Side-chain replacements in a minibinder against an Acer pentatricopeptide repeat protein

The binder covered a largely helical surface of a pentatricopeptide repeat-containing protein from Acer, where nonpolar side chains lay among scattered charged ones. All structures, and all judgments of whether binding rose, fell or held, were computed rather than measured.

Target sequence: MYAESGEAESARKVFSDLKRKDTMAWTSMIIGLAMHGHGEEALSTFKRMQEDATVSPDQITYIGVLCACSHVGLVEKGQRHFTEMINVYGIEPTIEHYGCMVDLLSRAGYFEEAERLFRKQQQL

Starting binder, 64 residues: MSDREKLKKLFLEALKAYFKYMGLNREQRLRVAEAVEKQLTEKYGFPKEEIEEELRRIIEEVER

In silico complex, binder last:
Amino acid sequence: MYAESGEAESARKVFSDLKRKDTMAWTSMIIGLAMHGHGEEALSTFKRMQEDATVSPDQITYIGVLCACSHVGLVEKGQRHFTEMINVYGIEPTIEHYGCMVDLLSRAGYFEEAERLFRKQQQL
Amino acid sequence: MSDREKLKKLFLEALKAYFKYMGLNREQRLRVAEAVEKQLTEKYGFPKEEIEEELRRIIEEVER
């Protein structure tokens, strides 16, 4: 826990010190937070990224966002972000995006829905 | 350290964490690494050989 917290704190410092935050900077912070157990903070960071008109989320950003939802167990929010990725940003789901959604739904016990998405993943 | 190098380091550490946490198999890790390599080289201009080596080291570290 504290070792993960120390790594996240170091990443927050690097991010804070950047003069300009481009898509890579935001994406890196979101993924780092999500994978180190700070999924809610990762989602708050994504909201801040969306408020910055100079940047746009890409497919790798959304891997981080969906994995944050999976880590926290936020089924409805995860489904909403998956739809947003496609409909707002025009990002086609990859095997990795489907994988995050299948993980989220399976962990929450939505096995029939997870299987449906798994079949779509297999068609890629 | 330049801002570009700081960003690269931050991104690669986040990717390593992603590989460890999600329990990806080798095929999945290679596919994501390919996508990351294209983004870092094509969009952000990092040398391809440098990124390939760094990604290879990350994958080897995670597989241990």

The binder's first helix lay along the target from Ala11 to Cys67, a loop reached target His71, and the second helix met target Asp58, Ile95 and Glu96. Each candidate was compared with the parent sequence, the best design up to that point.

The first candidate, carrying p.Phe11Met/p.Ala14Asp in the first helix, was predicted to underperform the parent sequence. Phe11 had rested on target Met24, Ser28 and Ile60, and Ala14 on target Ser28 and Ile31. No reliable complex emerged. Burying a charge at position 14 was a plausible cause, though neither replacement was isolated.

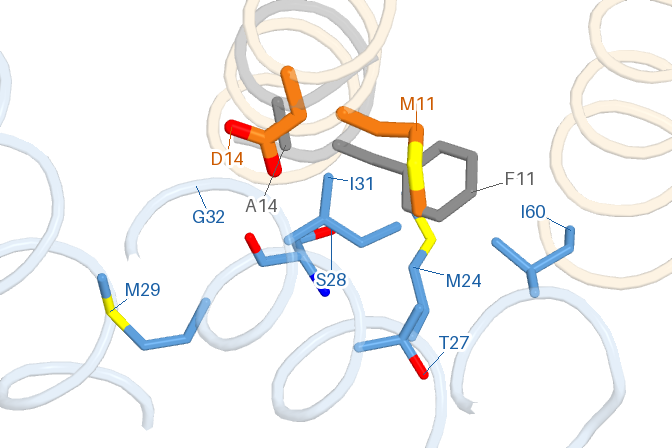
The p.Phe11Met/p.Ala14Asp replacements near target Met24, Ser28, Ile31 and Ile60, with old side chains gray, new ones orange and target residues blue. Each close-up shows one of several predicted models, with close polar atoms joined by dashes; the discussion ignores those that don't recur across predictions.

Given p.Lys8Ile/p.Phe11Leu, also in the first helix, expected binding was essentially unaltered. Lys8 had only grazed target Met24, and Ile8 found no lasting partner. Leu11 kept target Met24 and Ser28 but gave up Ile60 and the backbone hydrogen bond to Ser28, while binder Tyr21 lost its bond to target His71. Position 11 apparently did not need a ring. The parent sequence stayed.

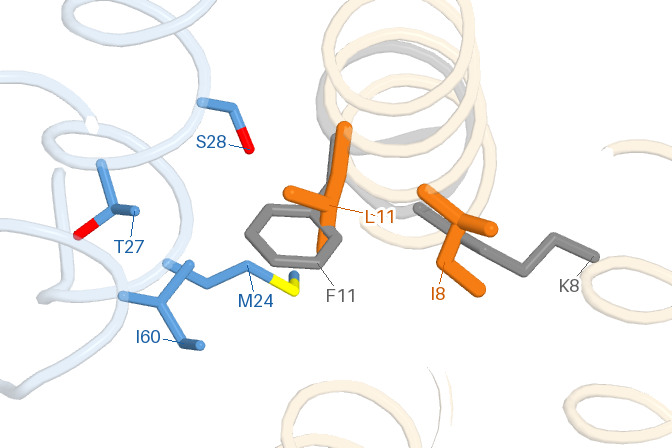
The p.Lys8Ile/p.Phe11Leu replacements, with target Met24, Ser28 and Ile60.

Under p.Phe11Met/p.Ala35Glu, predicted affinity moved sharply upward. Met11 retained target Met24 and the backbone bond to Ser28. In the second helix, Ala35 had scarcely reached target Gln59, whereas the longer Glu35 lay against target Ile60, which Phe11 had covered before. Binder Asp3 gained a hydrogen bond to the target Lys19 backbone and Leu10 reached target Phe15, although Tyr21 and Tyr44 each lost a hydrogen bond. The pair may have shared the surface better, and both were carried forward.

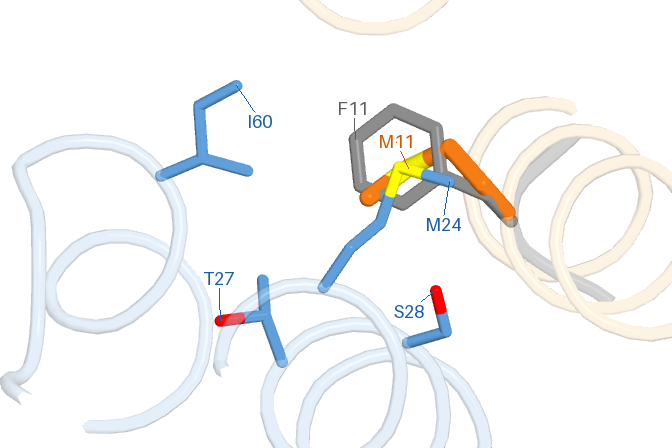
The p.Phe11Met replacement, with target Met24, Thr27, Ser28 and Ile60.

Engineered into the new parent sequence, p.Arg31Leu/p.Glu35Ala loosened modelled binding. In the second helix, Arg31 had lain on target Ile95 and formed a salt bridge with Glu96, and Glu35 had covered target Ile60. Neither shorter side chain held a contact, suggesting that reach mattered here. The candidate was dropped.

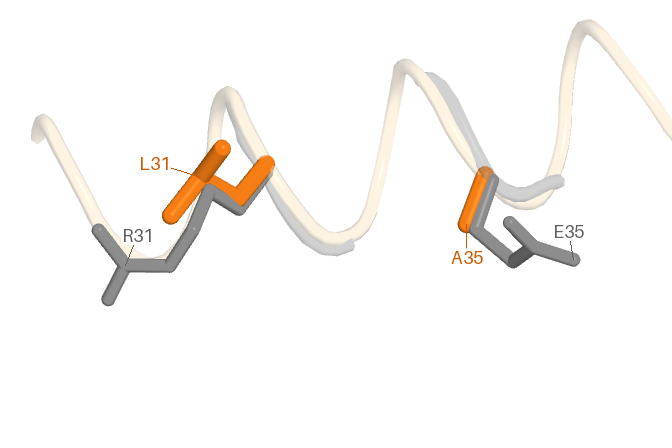
The p.Arg31Leu/p.Glu35Ala replacements, with the old binder laid onto the new pose and no target residue near enough to draw.

The candidate carrying p.Tyr21Arg in the loop was predicted to outperform the parent sequence. Tyr21 had simply leaned on target Met35. Arg21 kept that contact and added a hydrogen bond to the same residue's backbone, as suits a long, flexible donor, while binder Ala17 picked up target His36. Arg21 was retained.

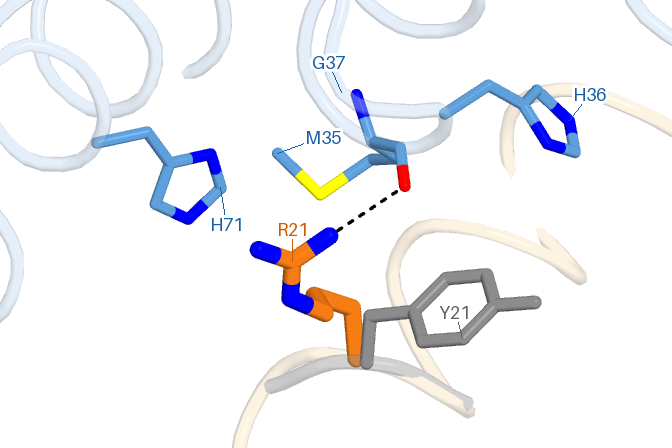
The p.Tyr21Arg replacement, with target Met35, His36 and His71.

Given p.Met22Lys, next along the loop, expected binding was greatly improved. Met22 had touched target Met35 and Cys67, yet Lys22 made no persistent contact. The benefit seemed indirect: binder Tyr18 settled on target Cys67, and Arg21 left target Met35 for Cys67, a hydrogen bond to His71 and a salt bridge with Asp103. A solvent-loving lysine may have cleared room for its neighbours. This became the parent sequence.

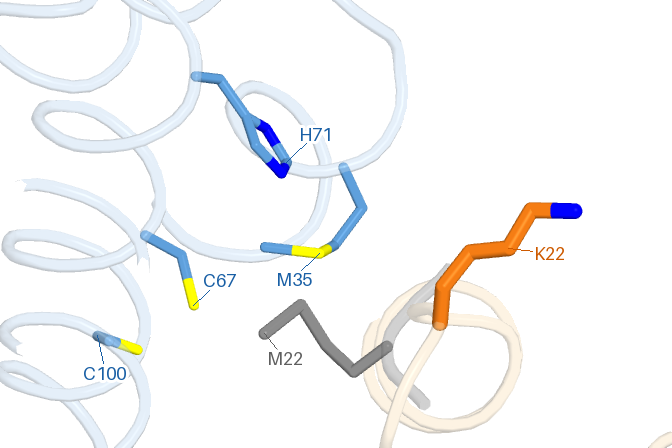
The p.Met22Lys replacement, with target Met35, Cys67, His71 and Cys100.

Under p.Ala17Arg/p.Arg21Thr, predicted affinity fell steeply. In the first helix, Arg17 kept alanine's contact with target Met35, bonded to its backbone and reached His36. Thr21, however, gave up target Cys67, His71 and Asp103 and only brushed Met35. The binder shifted, and its Tyr18 left target Cys67. Either added bulk or lost loop contacts could have been responsible, and neither replacement was kept.

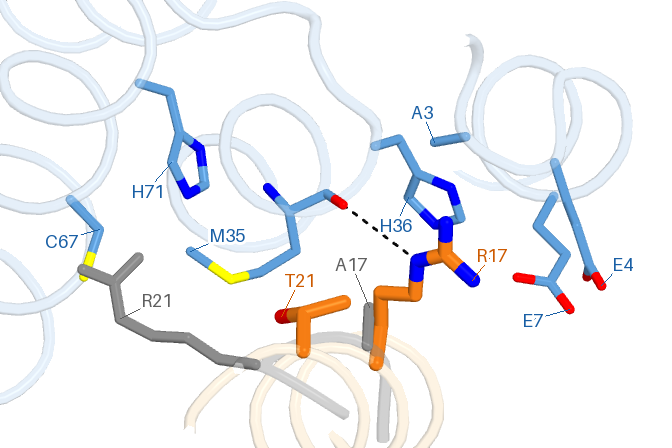
The p.Ala17Arg/p.Arg21Thr replacements, with target Met35, His36, Cys67 and His71.

Introduced into the second helix, p.Arg31His/p.Tyr44Ile greatly loosened modelled binding. His31 traded the salt bridge with target Glu96 for a hydrogen bond and lost Ile95. Tyr44 had touched target Met24 and hydrogen-bonded to Asp22, but nonpolar Ile44 kept only Met24. Binder Tyr18 and Arg21 also left target Cys67. Weakening two polar anchors together probably unsettled the interface, and the parent sequence stood.

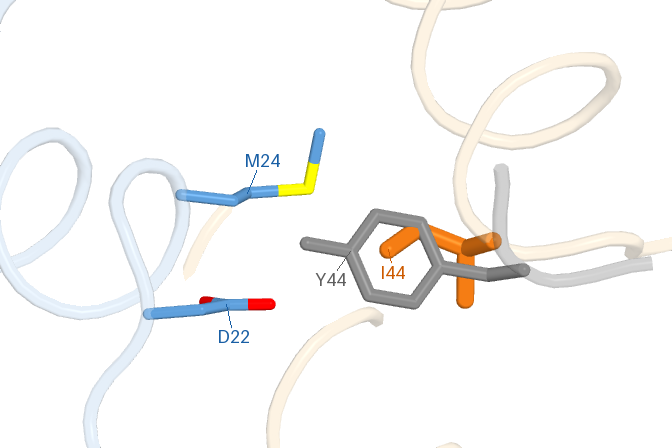
The p.Tyr44Ile replacement, with target Asp22 and Met24.

The candidate with p.Tyr18Trp, in the first helix, was predicted to fall far short of the parent sequence. Tyr18 had spanned target Met35, Ile63 and Cys67. Trp18 exchanged Cys67 for Ile31, and binder Arg21 lost target Cys67 and the Asp103 salt bridge. The broader ring seemed to fit this patch poorly, so tyrosine stayed.

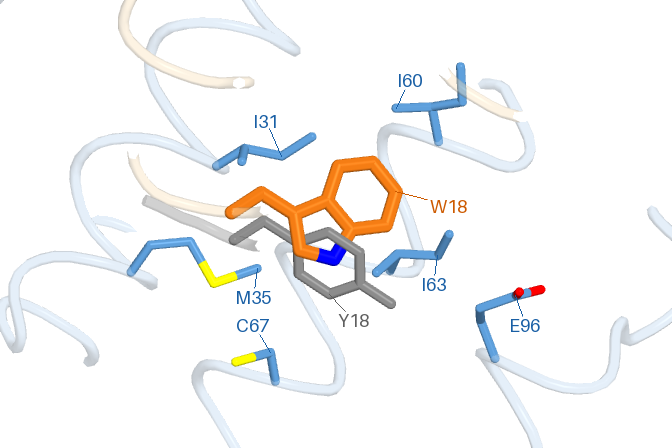
The p.Tyr18Trp replacement, with target Ile31, Met35, Ile63 and Cys67.

Given p.Asp3Asn/p.Leu10Tyr in the first helix, expected binding was greatly diminished. Asp3 had touched target Leu18 and bonded to the Lys19 backbone, while Leu10 had nestled among target Ala11, Val14, Phe15 and Ser28. The discarded candidate could not be placed with confidence. Tyrosine may have overfilled that hollow, though the lost charge could also have mattered.

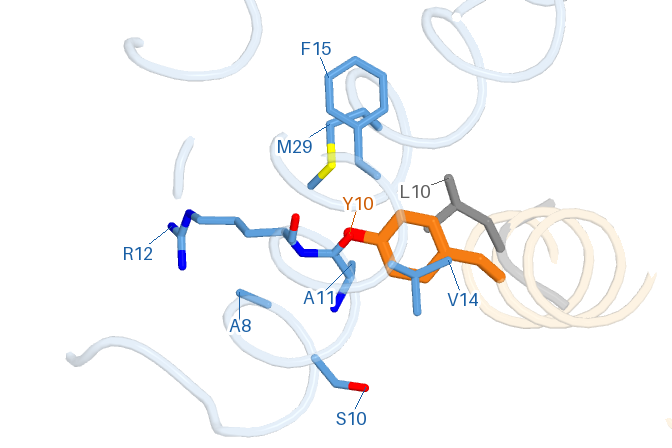
The p.Leu10Tyr replacement laid onto the earlier pose, with target Ala11, Val14 and Phe15.

Under p.Arg21Thr/p.Tyr44His, predicted affinity hardly moved. Thr21 again surrendered arginine's contacts, while His44 preserved the hydrogen bond to target Asp22 and the contact with Met24. Unless histidine compensated, the Arg21 contacts were dispensable, which cast suspicion on Arg17 in the earlier pair. The parent sequence was kept.

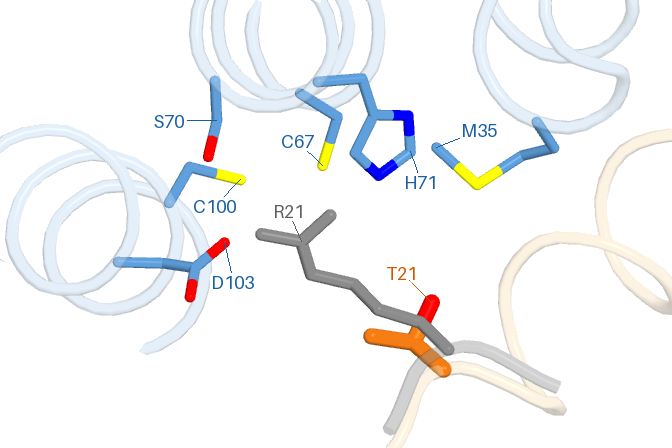
The p.Arg21Thr replacement, with target Met35, Cys67, His71 and Asp103.

Built into the parent sequence, p.Leu10Val/p.Tyr44Phe severely loosened modelled binding. No dependable pose was found. Valine would fill less of the hollow beside target Val14 and Phe15, and phenylalanine lacks the hydroxyl for bonding to target Asp22. Either might have accounted for the loss, and both were set aside.

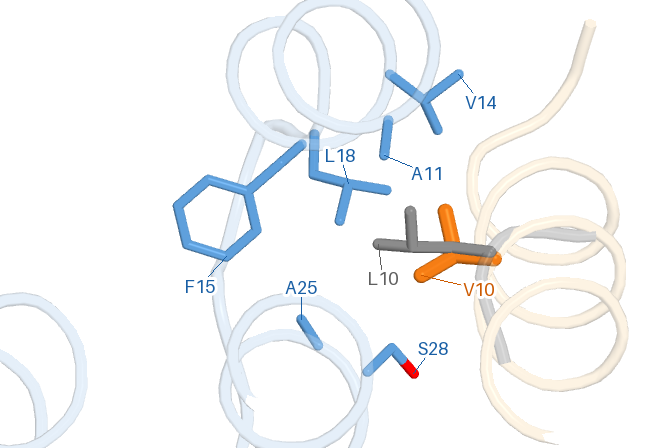
The p.Leu10Val replacement laid onto the earlier pose, with target Ala11, Val14, Phe15 and Ser28.

The candidate bearing p.Tyr18Ile was predicted to underperform the parent sequence by a wide margin. Ile18 touched target Ile31 and Met35 but no longer Ile63 or Cys67, and binder Met11 and Ala14 lost interactions with target Ser28. With both a larger and a smaller residue rejected, tyrosine's shape appeared more important than hydrophobicity alone.

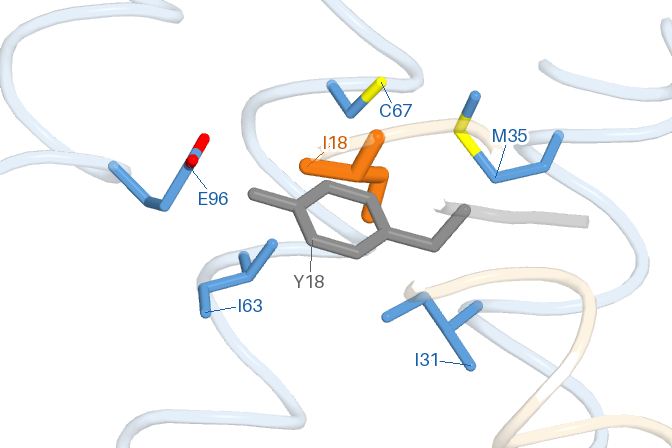
The p.Tyr18Ile replacement, with target Ile31, Met35, Ile63 and Cys67.

Given p.Arg21Asn/p.Arg31Met, expected binding was diminished. Asn21 touched only target Met35, and Met31 held neither target Ile95 nor Glu96. Both salt bridges disappeared and the binder shifted, drawing its Leu10 and Met11 off target Ser28. Since position 21 had once tolerated threonine, losing Arg31 seemed the likelier cause. Both arginines stayed.

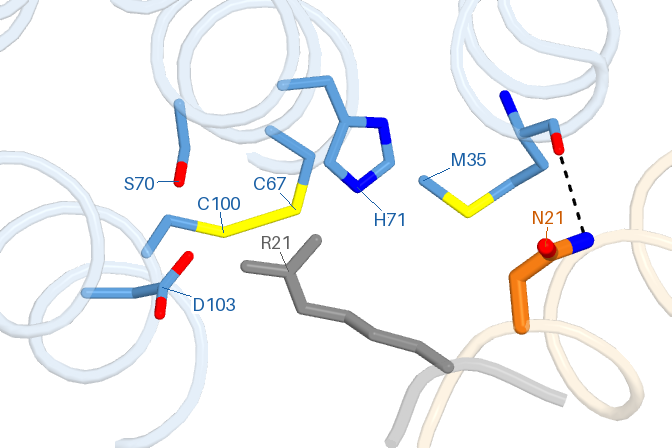
The p.Arg21Asn replacement, with target Met35, Cys67, His71 and Asp103.

Under p.Asp3Glu, at the start of the first helix, predicted affinity was about level. Glu3 reproduced the contacts with target Leu18 and Lys19, including the backbone hydrogen bond. This edge of the interface seemed to accommodate either acid, and Asp3 remained.

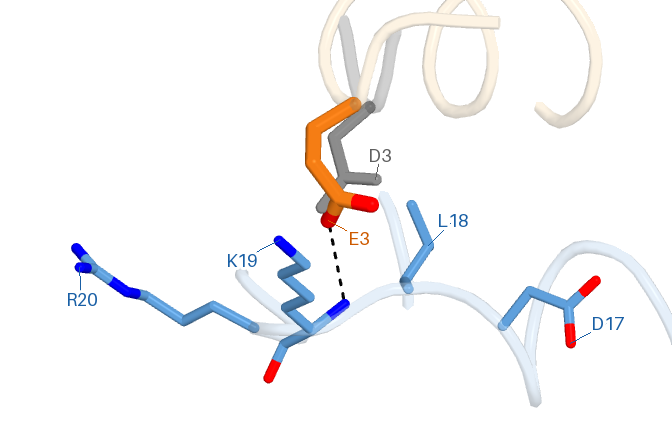
The p.Asp3Glu replacement, with target Leu18 and Lys19.

Placed in the first helix, p.Ala14Ile greatly loosened modelled binding. Ala14 had sat close against target Ser28 and Ile31, and with isoleucine no credible complex formed. Together with the earlier aspartate candidate, this suggested room for only a very small side chain. Alanine was kept.

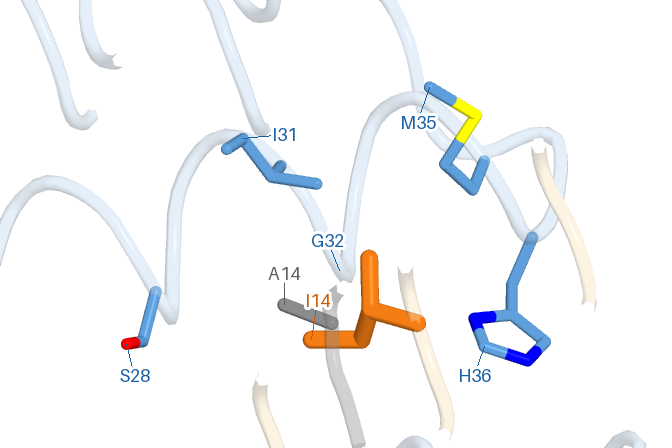
The p.Ala14Ile replacement, with target Ser28, Ile31 and Gly32.

The best design carried p.Phe11Met/p.Tyr21Arg/p.Met22Lys/p.Ala35Glu. It had a confidently modelled interface and was predicted to bind far better than the starting binder.

Final sequence: MSDREKLKKLMLEALKAYFKRKGLNREQRLRVAEEVEKQLTEKYGFPKEEIEEELRRIIEEVER

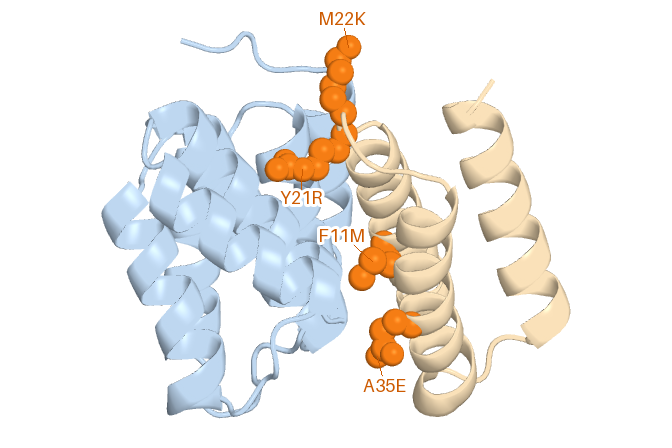
The final complex, with the target pale blue, the binder pale orange and side chains that differ from the start as orange spheres.

Overall, the predictions favored a closely fitted first helix: a tiny Ala14 against target Ser28 and Ile31, Tyr18 across target Met35, Ile63 and Cys67, and probably a mid-sized Leu10 beside target Val14 and Phe15. They favored Met11 paired with Glu35 over target Met24 and Ile60, and in the loop, Arg21 over tyrosine and lysine over methionine at position 22. Paired replacements suggested keeping the long, positive Arg31 opposite target Glu96 and a hydrogen-bonding ring at position 44 for target Asp22, while position 3 accepted either acid. The changes to avoid were bulk at position 14 and reshaping at position 18 and, less certainly, charge at 14, bulk at 17, resizing at 10 and nonpolar residues at 31 or 44.